Target, the Corynebacterium UPF0102 protein DIP1513: MTATHNHYLAVLGEDFVAQQYANEGYDITARNVSFSVGEIDIIATSPQGEVVFIEVKTRSSSLMDAAEAVTPTKMRKIHRAASKWLQGKPFADIRFDVVAVHVDEYGELDMTRYQGVEHGAC

Starting nanobody: EVQLLESGGGEVQPGGSLRLSCAASGFNFYVFTMSWYRQAPGKQREWVSTIDIDGSTEYAESVKGRFTISRDNAKNTLYLQMSSLRAEDTAVYYCARAGIGLDGRHPEEIDVWGQGTLVTVKP

Co-folded model of the target and the binder:
Amino acid sequence: MTATHNHYLAVLGEDFVAQQYANEGYDITARNVSFSVGEIDIIATSPQGEVVFIEVKTRSSSLMDAAEAVTPTKMRKIHRAASKWLQGKPFADIRFDVVAVHVDEYGELDMTRYQGVEHGAC
Amino acid sequence: EVQLLESGGGEVQPGGSLRLSCAASGFNFYVFTMSWYRQAPGKQREWVSTIDIDGSTEYAESVKGRFTISRDNAKNTLYLQMSSLRAEDTAVYYCARAGIGLDGRHPEEIDVWGQGTLVTVKP
Repeated sequence: MTATHNHYLAVLGEDFVAQQYANEGYDITARNVSFSVGEIDIIATSPQGEVVFIEVKTRSSSLMDAAEAVTPTKMRKIHRAASKWLQGKPFADIRFDVVAVHVDEYGELDMTRYQGVEHGAC
Repeated sequence: EVQLLESGGGEVQPGGSLRLSCAASGFNFYVFTMSWYRQAPGKQREWVSTIDIDGSTEYAESVKGRFTISRDNAKNTLYLQMSSLRAEDTAVYYCARAGIGLDGRHPEEIDVWGQGTLVTVKP
């Protein structure tokens, strides 16, 4: 098995975010969906039927870093993967969320949601 | 109040077995990579084994096949099952917590150390 620090940190953050969305009443519809055109970390469905495509960024630093923003290239891949996912599915309102997860020295996790750019540049 | 407390050390004959335990408190154990290190008299502290948060394990070549690391997240406890012990395994064994996102295979990656438990393999 080959493991990297980034892989394990990402797993920790994704699990945390999925649980927080579930606690808020979302159904966790899919996780780690991969296509040749892009990937989606979490797909959740709100209690109102809105489908939310979630990108998770996990860090151990306490500093807010503007360089942590999701790049336009990454956003395009997320949008393409979302389009692939939606093929053949019933119509639904959609939303894109970016969630930053911070893990402190005691292993306590916190998250900040950033509304993604569904129809324009960040 | 972050603490790691080792137990289970003692004297054993060559070829014998011991099980070390490390009770963790004051932090969310399940989110941390955990390691065992050891320090023989007059030597530097050396890495023995690591268990990651997904349960995957790594071992120093000198202990591969003889030692088994495991964790019980429900009990906040790290274990090291040692078998086929040799005189060169005599050391103080330390429970170690790696900093978040670090793999714990180098001492500079460890942010919490236990007090240690002595293992003596009699010649």

The site on the target includes a helix bearing Tyr8, Val11, Leu12 and Asp15, the stretch from Ser60 to Leu63, and the strands and loop from Val103 to Leu109. Numbering is sequential along each chain, without an antibody scheme, and all mutations are in the binder. Structures and binding effects alike are computed, so they may be mistaken. Each mutant is compared with the reference, the best design so far. Initially that is the starting nanobody, which has no reliable pose.

For the Thr33→Ser, Asp54→Leu mutant, predicted affinity improves. Ser33 in CDR1 grazes target Tyr8, and Leu54 in CDR2 grazes target His7. Trading a charge for a hydrophobic side chain may suit the helix, but such faint contacts explain little. Both mutations enter the reference.

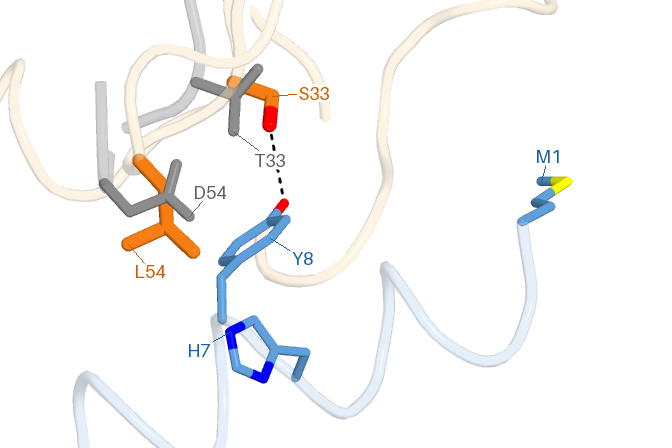
Asp54→Leu and Thr33→Ser, with old side chains gray, new ones orange, and target Met1, His7 and Tyr8 blue. The close-ups each come from a single predicted structure, whose polar contacts are dashed; the discussion ignores those that don't recur across predictions.

Against the reference, Arg97→Gly with Glu109→Arg likely loses heavily on binding. In CDR3, Arg97 hydrogen-bonds to the backbone of target Glu105, while Glu109 makes no lasting contact. The mutant cannot be placed reliably, perhaps because glycine gives up that bond and loosens the loop.

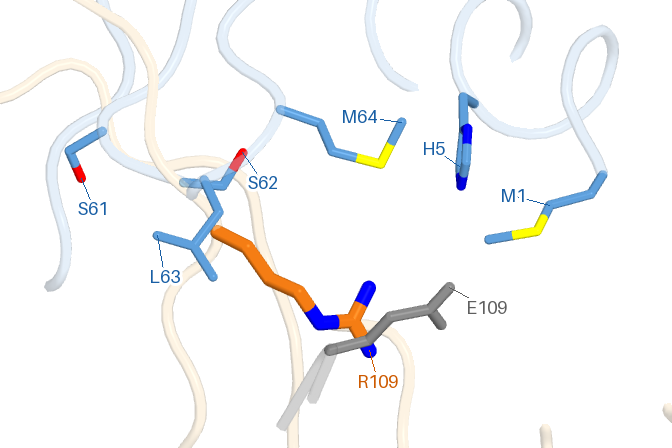
Glu109→Arg laid onto the reference pose, with target Met1, His5 and Ser61 to Met64.

In the Asn28→Arg, Asp103→Ser mutant, predicted recognition of the target is about unchanged. Arg28 in CDR1 keeps the backbone hydrogen bond to target Tyr106, loses the bond to Gly107, and replaces a hydrogen bond to target Glu108 with a salt bridge. These changes may cancel out, and CDR3 position 103 only skims the target either way. The reference stays.

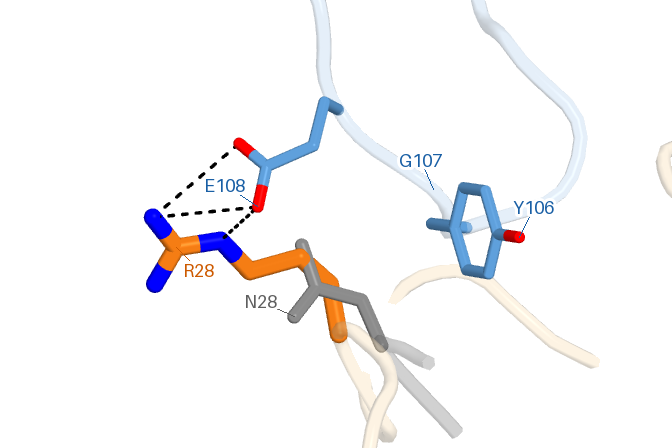
Asn28→Arg with target Tyr106, Gly107 and Glu108.

Val31→Ile with Gly101→Tyr is predicted to disfavor binding. Val31 in CDR1 rests against target Leu12 and Gly107, and the backbone of Gly101 in CDR3 hydrogen-bonds to target Tyr8. The mutant has no dependable pose, and either larger side chain could crowd a close fit.

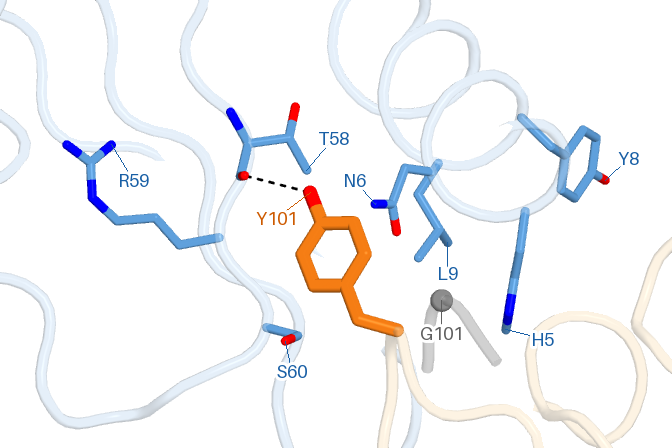
Gly101→Tyr with target His5, Tyr8, Leu9 and Ser60.

Put simply, Asn28→Arg with Arg105→Gly is expected to make the binder stick far less tightly. No convincing pose emerges. Arg28 is tolerated alongside Ser103, so suspicion falls on Gly105 in CDR3. However, Arg105 has no stable target contact in the reference, so contacts leave the loss unexplained.

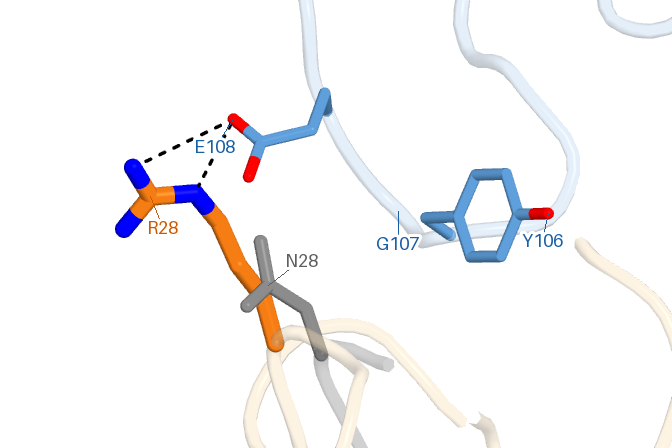
Asn28→Arg beside target Tyr106 to Glu108.

For the Ser33→Phe, Ile100→Ser mutant, predicted affinity declines sharply. Ile100 in CDR3 lies against target Ser60 and Val103, while Ser33 just reaches target Tyr8. The mutant's placement is uncertain. Serine may give up useful packing, or the phenyl ring may lack room.

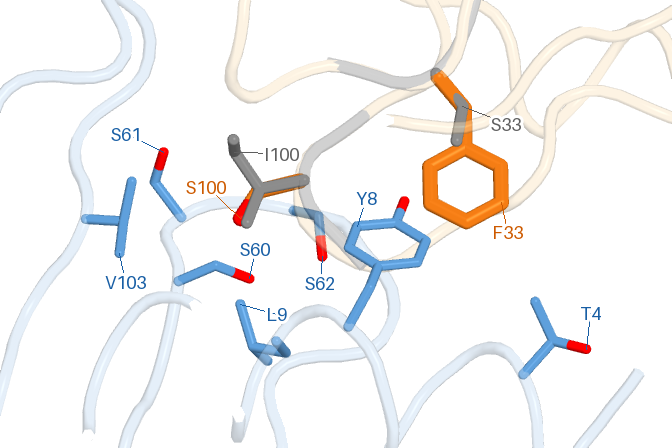
Ile100→Ser and Ser33→Phe laid onto the reference pose, with target Tyr8, Ser60 and Val103.

Against the reference, Ser33→Val with Ile53→Tyr wins by a wide margin on predicted binding. Ile53 in CDR2 contacts only target Tyr8, whereas Tyr53 covers Tyr8, Val11 and Leu12 and hydrogen-bonds to Asp15. A ring tipped with a hydroxyl seems well matched to this hydrophobic patch with an acidic edge. Val33 also packs against target Tyr8, and Leu54 gains target Val11, although Asn28 loses its bond to target Glu108. This mutant becomes the reference.

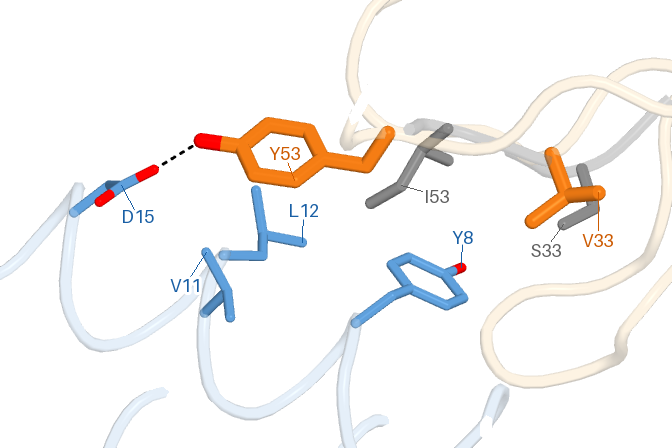
Ile53→Tyr and Ser33→Val with target Tyr8, Val11, Leu12 and Asp15.

In the Phe32→Ile, Leu54→Gly mutant, modelled recognition is far poorer. Phe32 in CDR1 leans on target Tyr106 and Gly107, and Leu54 on target Val11. Neither smaller replacement holds a contact, which suggests a loss of useful packing on two parts of the site.

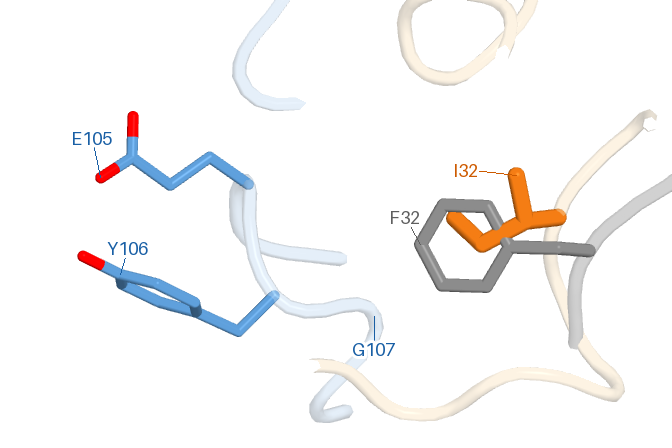
Phe32→Ile with target Glu105, Tyr106 and Gly107.

Val31→Leu with Tyr53→Ile strongly disfavors binding in the prediction. The mutant lacks a trustworthy pose. Isoleucine cannot supply tyrosine's hydrogen bond to target Asp15, and leucine may fit poorly where Val31 meets target Leu12 and Gly107.

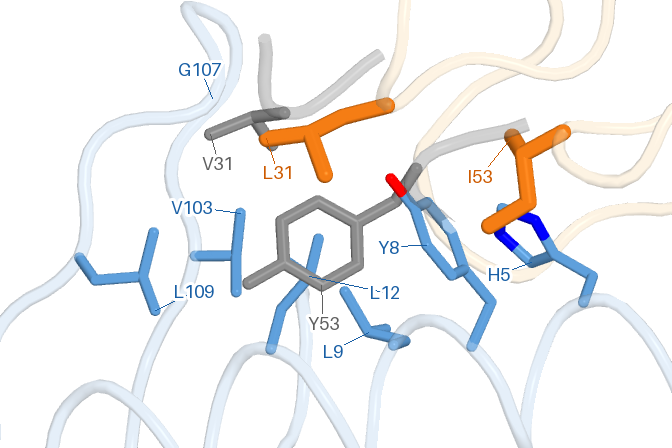
Val31→Leu and Tyr53→Ile with target Tyr8, Leu12 and Gly107.

Val33→Ser with Ile100→Pro is expected to make the binder stick more tightly. Pro100 still packs against target Ser60, exchanges target Val103 for Ser62, and adds a backbone hydrogen bond to Ser60. Nearby, binder Leu102 settles against target Ser62 and Leu63. Proline may hold CDR3 in a helpful shape, outweighing Ser33's lighter touch on target Tyr8. Both mutations are carried into the reference.

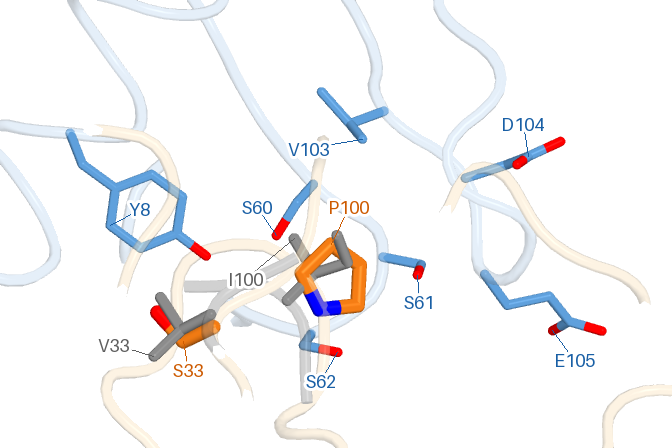
Ile100→Pro and Val33→Ser with target Tyr8, Ser60, Ser62 and Val103.

For the Val31→Leu, Pro100→Ile mutant, computed affinity falls steeply. Its pose is unresolved. Earlier references dock with Ile100, so losing proline's fit against target Ser60 and Ser62 is probably only part of the cause. Leu31 may again be too bulky beside target Leu12.

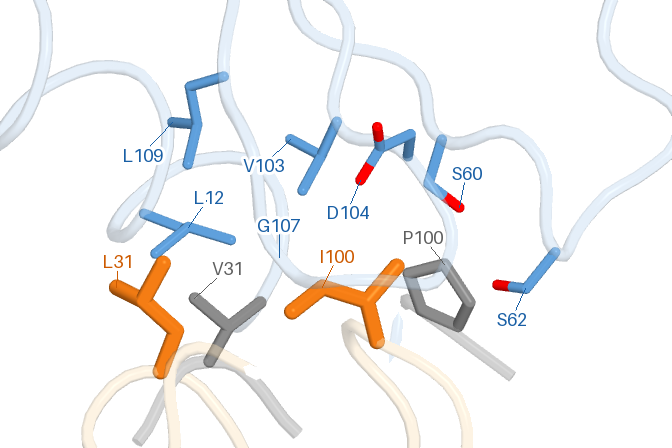
Pro100→Ile and Val31→Leu with target Leu12, Ser60, Ser62 and Gly107.

Against the reference, Pro100→Ser with Leu102→Tyr likely loses on binding. Ser100 hydrogen-bonds to target Ser60 and Ser62 but lacks proline's packing. Tyr102 retains leucine's contacts with target Ser62 and Leu63 and adds a bond to the Ser62 backbone. The extra polar bonds apparently fail to repay the lost packing or rigidity.

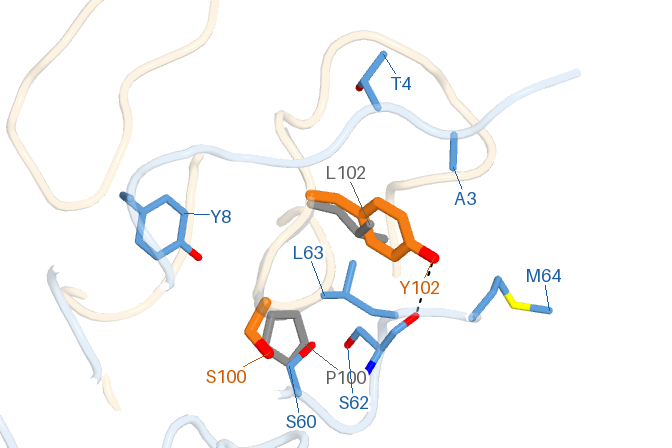
Pro100→Ser and Leu102→Tyr with target Ser60, Ser62 and Leu63.

In the Asn28→His, Val31→Asn mutant, predicted recognition is much poorer. His28 keeps the backbone bond to target Tyr106 and adds a hydrogen bond to Glu108. Asn31 bonds to the backbone of target Gly107 but loses valine's packing, and Tyr53 loses its contacts with target Val11 and Asp15. A polar group beside target Leu12 plausibly unsettles the grip on the helix.

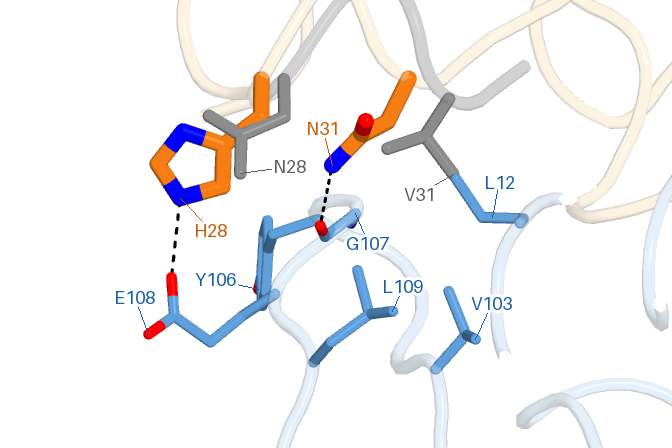
Asn28→His and Val31→Asn with target Leu12 and Tyr106 to Glu108.

Tyr53→Arg with Asp103→Glu is predicted to disfavor binding strongly. Arg53 forms a salt bridge with target Asp15 but no longer packs against Tyr8 or Val11. Leu54 loses the same two partners, and Gly101 loses its bond to target Tyr8. Since Glu103 remains as peripheral as Asp103, the likelier explanation is that a charge pair cannot replace the ring's coverage.

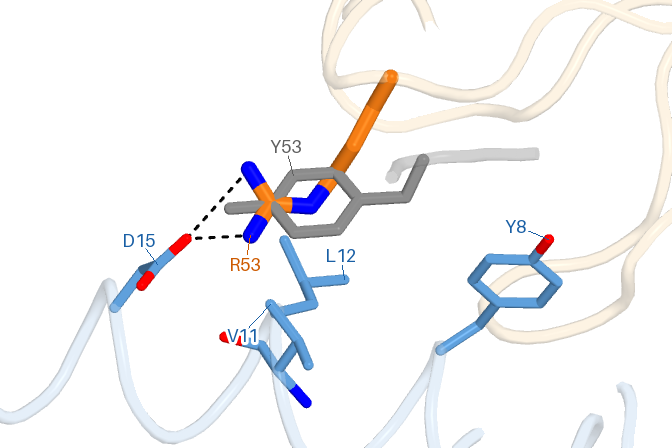
Tyr53→Arg with target Tyr8, Val11, Leu12 and Asp15.

Put simply, Gly99→Met with Pro100→Ile makes the modelled binder stick less tightly. Gly99 in CDR3 brushes target Tyr8 and Ser62, whereas Met99 finds no steady partner. Ile100 regains target Val103 but lacks the backbone bond to Ser60. Gly101 loses its bond to target Tyr8 and Leu102 leaves target Ser62, suggesting that the loop shifts.

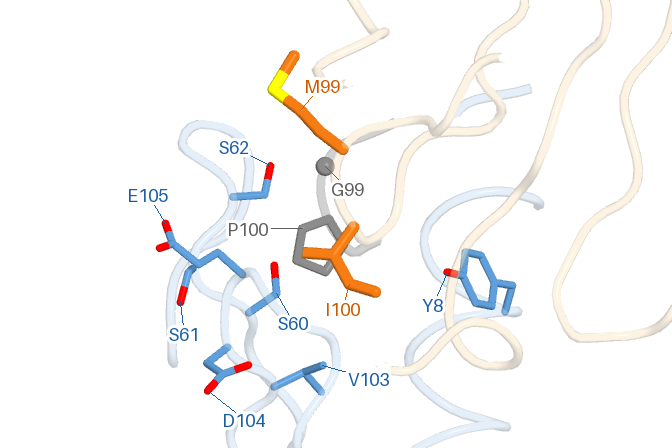
Pro100→Ile and Gly99→Met with target Tyr8, Ser60, Ser62 and Val103.

For the Phe32→Ile, Leu102→Ala mutant, predicted affinity drops markedly. No reliable pose is found. Both side chains shrink, probably weakening Phe32's packing against target Tyr106 and Gly107 and Leu102's against target Ser62 and Leu63, though their shares cannot be separated.

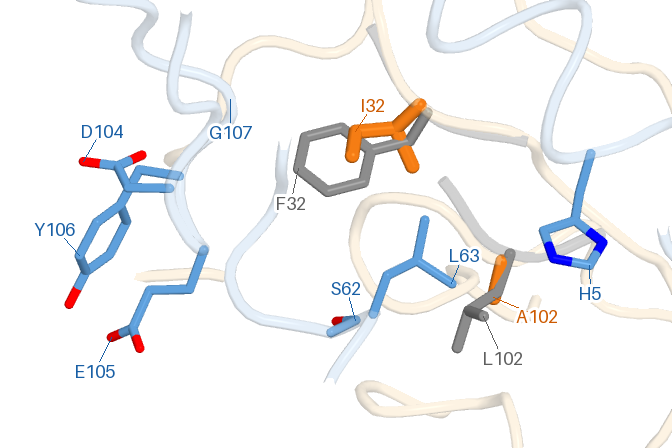
Phe32→Ile and Leu102→Ala laid onto the reference pose, with target Ser62, Leu63, Tyr106 and Gly107.

The best design carries Thr33→Ser, Ile53→Tyr, Asp54→Leu and Ile100→Pro. It is predicted to bind far better than the start, with moderate confidence in its interface.

Its sequence: EVQLLESGGGEVQPGGSLRLSCAASGFNFYVFSMSWYRQAPGKQREWVSTIDYLGSTEYAESVKGRFTISRDNAKNTLYLQMSSLRAEDTAVYYCARAGPGLDGRHPEEIDVWGQGTLVTVKP

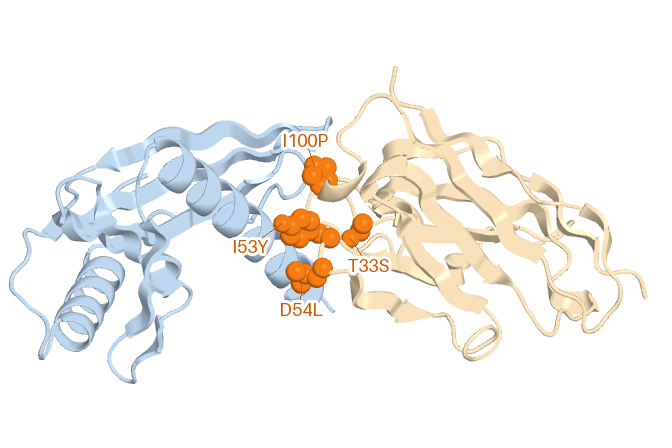
The whole complex, with the target pale blue, the binder pale orange, and side chains that differ from the start as orange spheres.

The predictions favor a binder that covers all three parts of the site, although paired mutations make each residue's role an inference. Against the target helix, they favor a hydroxyl-bearing aromatic at binder position 53, a hydrophobic leucine at 54, a compact valine at 31, and glycine at 101, whose backbone bonds to target Tyr8. Around target Glu105 to Gly107, they favor the binder's aromatic Phe32, a hydrogen bond from Arg97, and a backbone bond from position 28, where the side chain seems freer to vary. Along target Ser60 to Leu63, they favor a rigid Pro100 and a hydrophobic Leu102 in the binder.

The predictions argue against larger or polar side chains at binder position 31, added bulk at 99 or 101, smaller side chains at 32, 54 or 102, and glycine in place of Arg97 or Arg105, which rests on target Met1 in the best design. Above all, they disfavor giving up close packing for an extra hydrogen bond or salt bridge.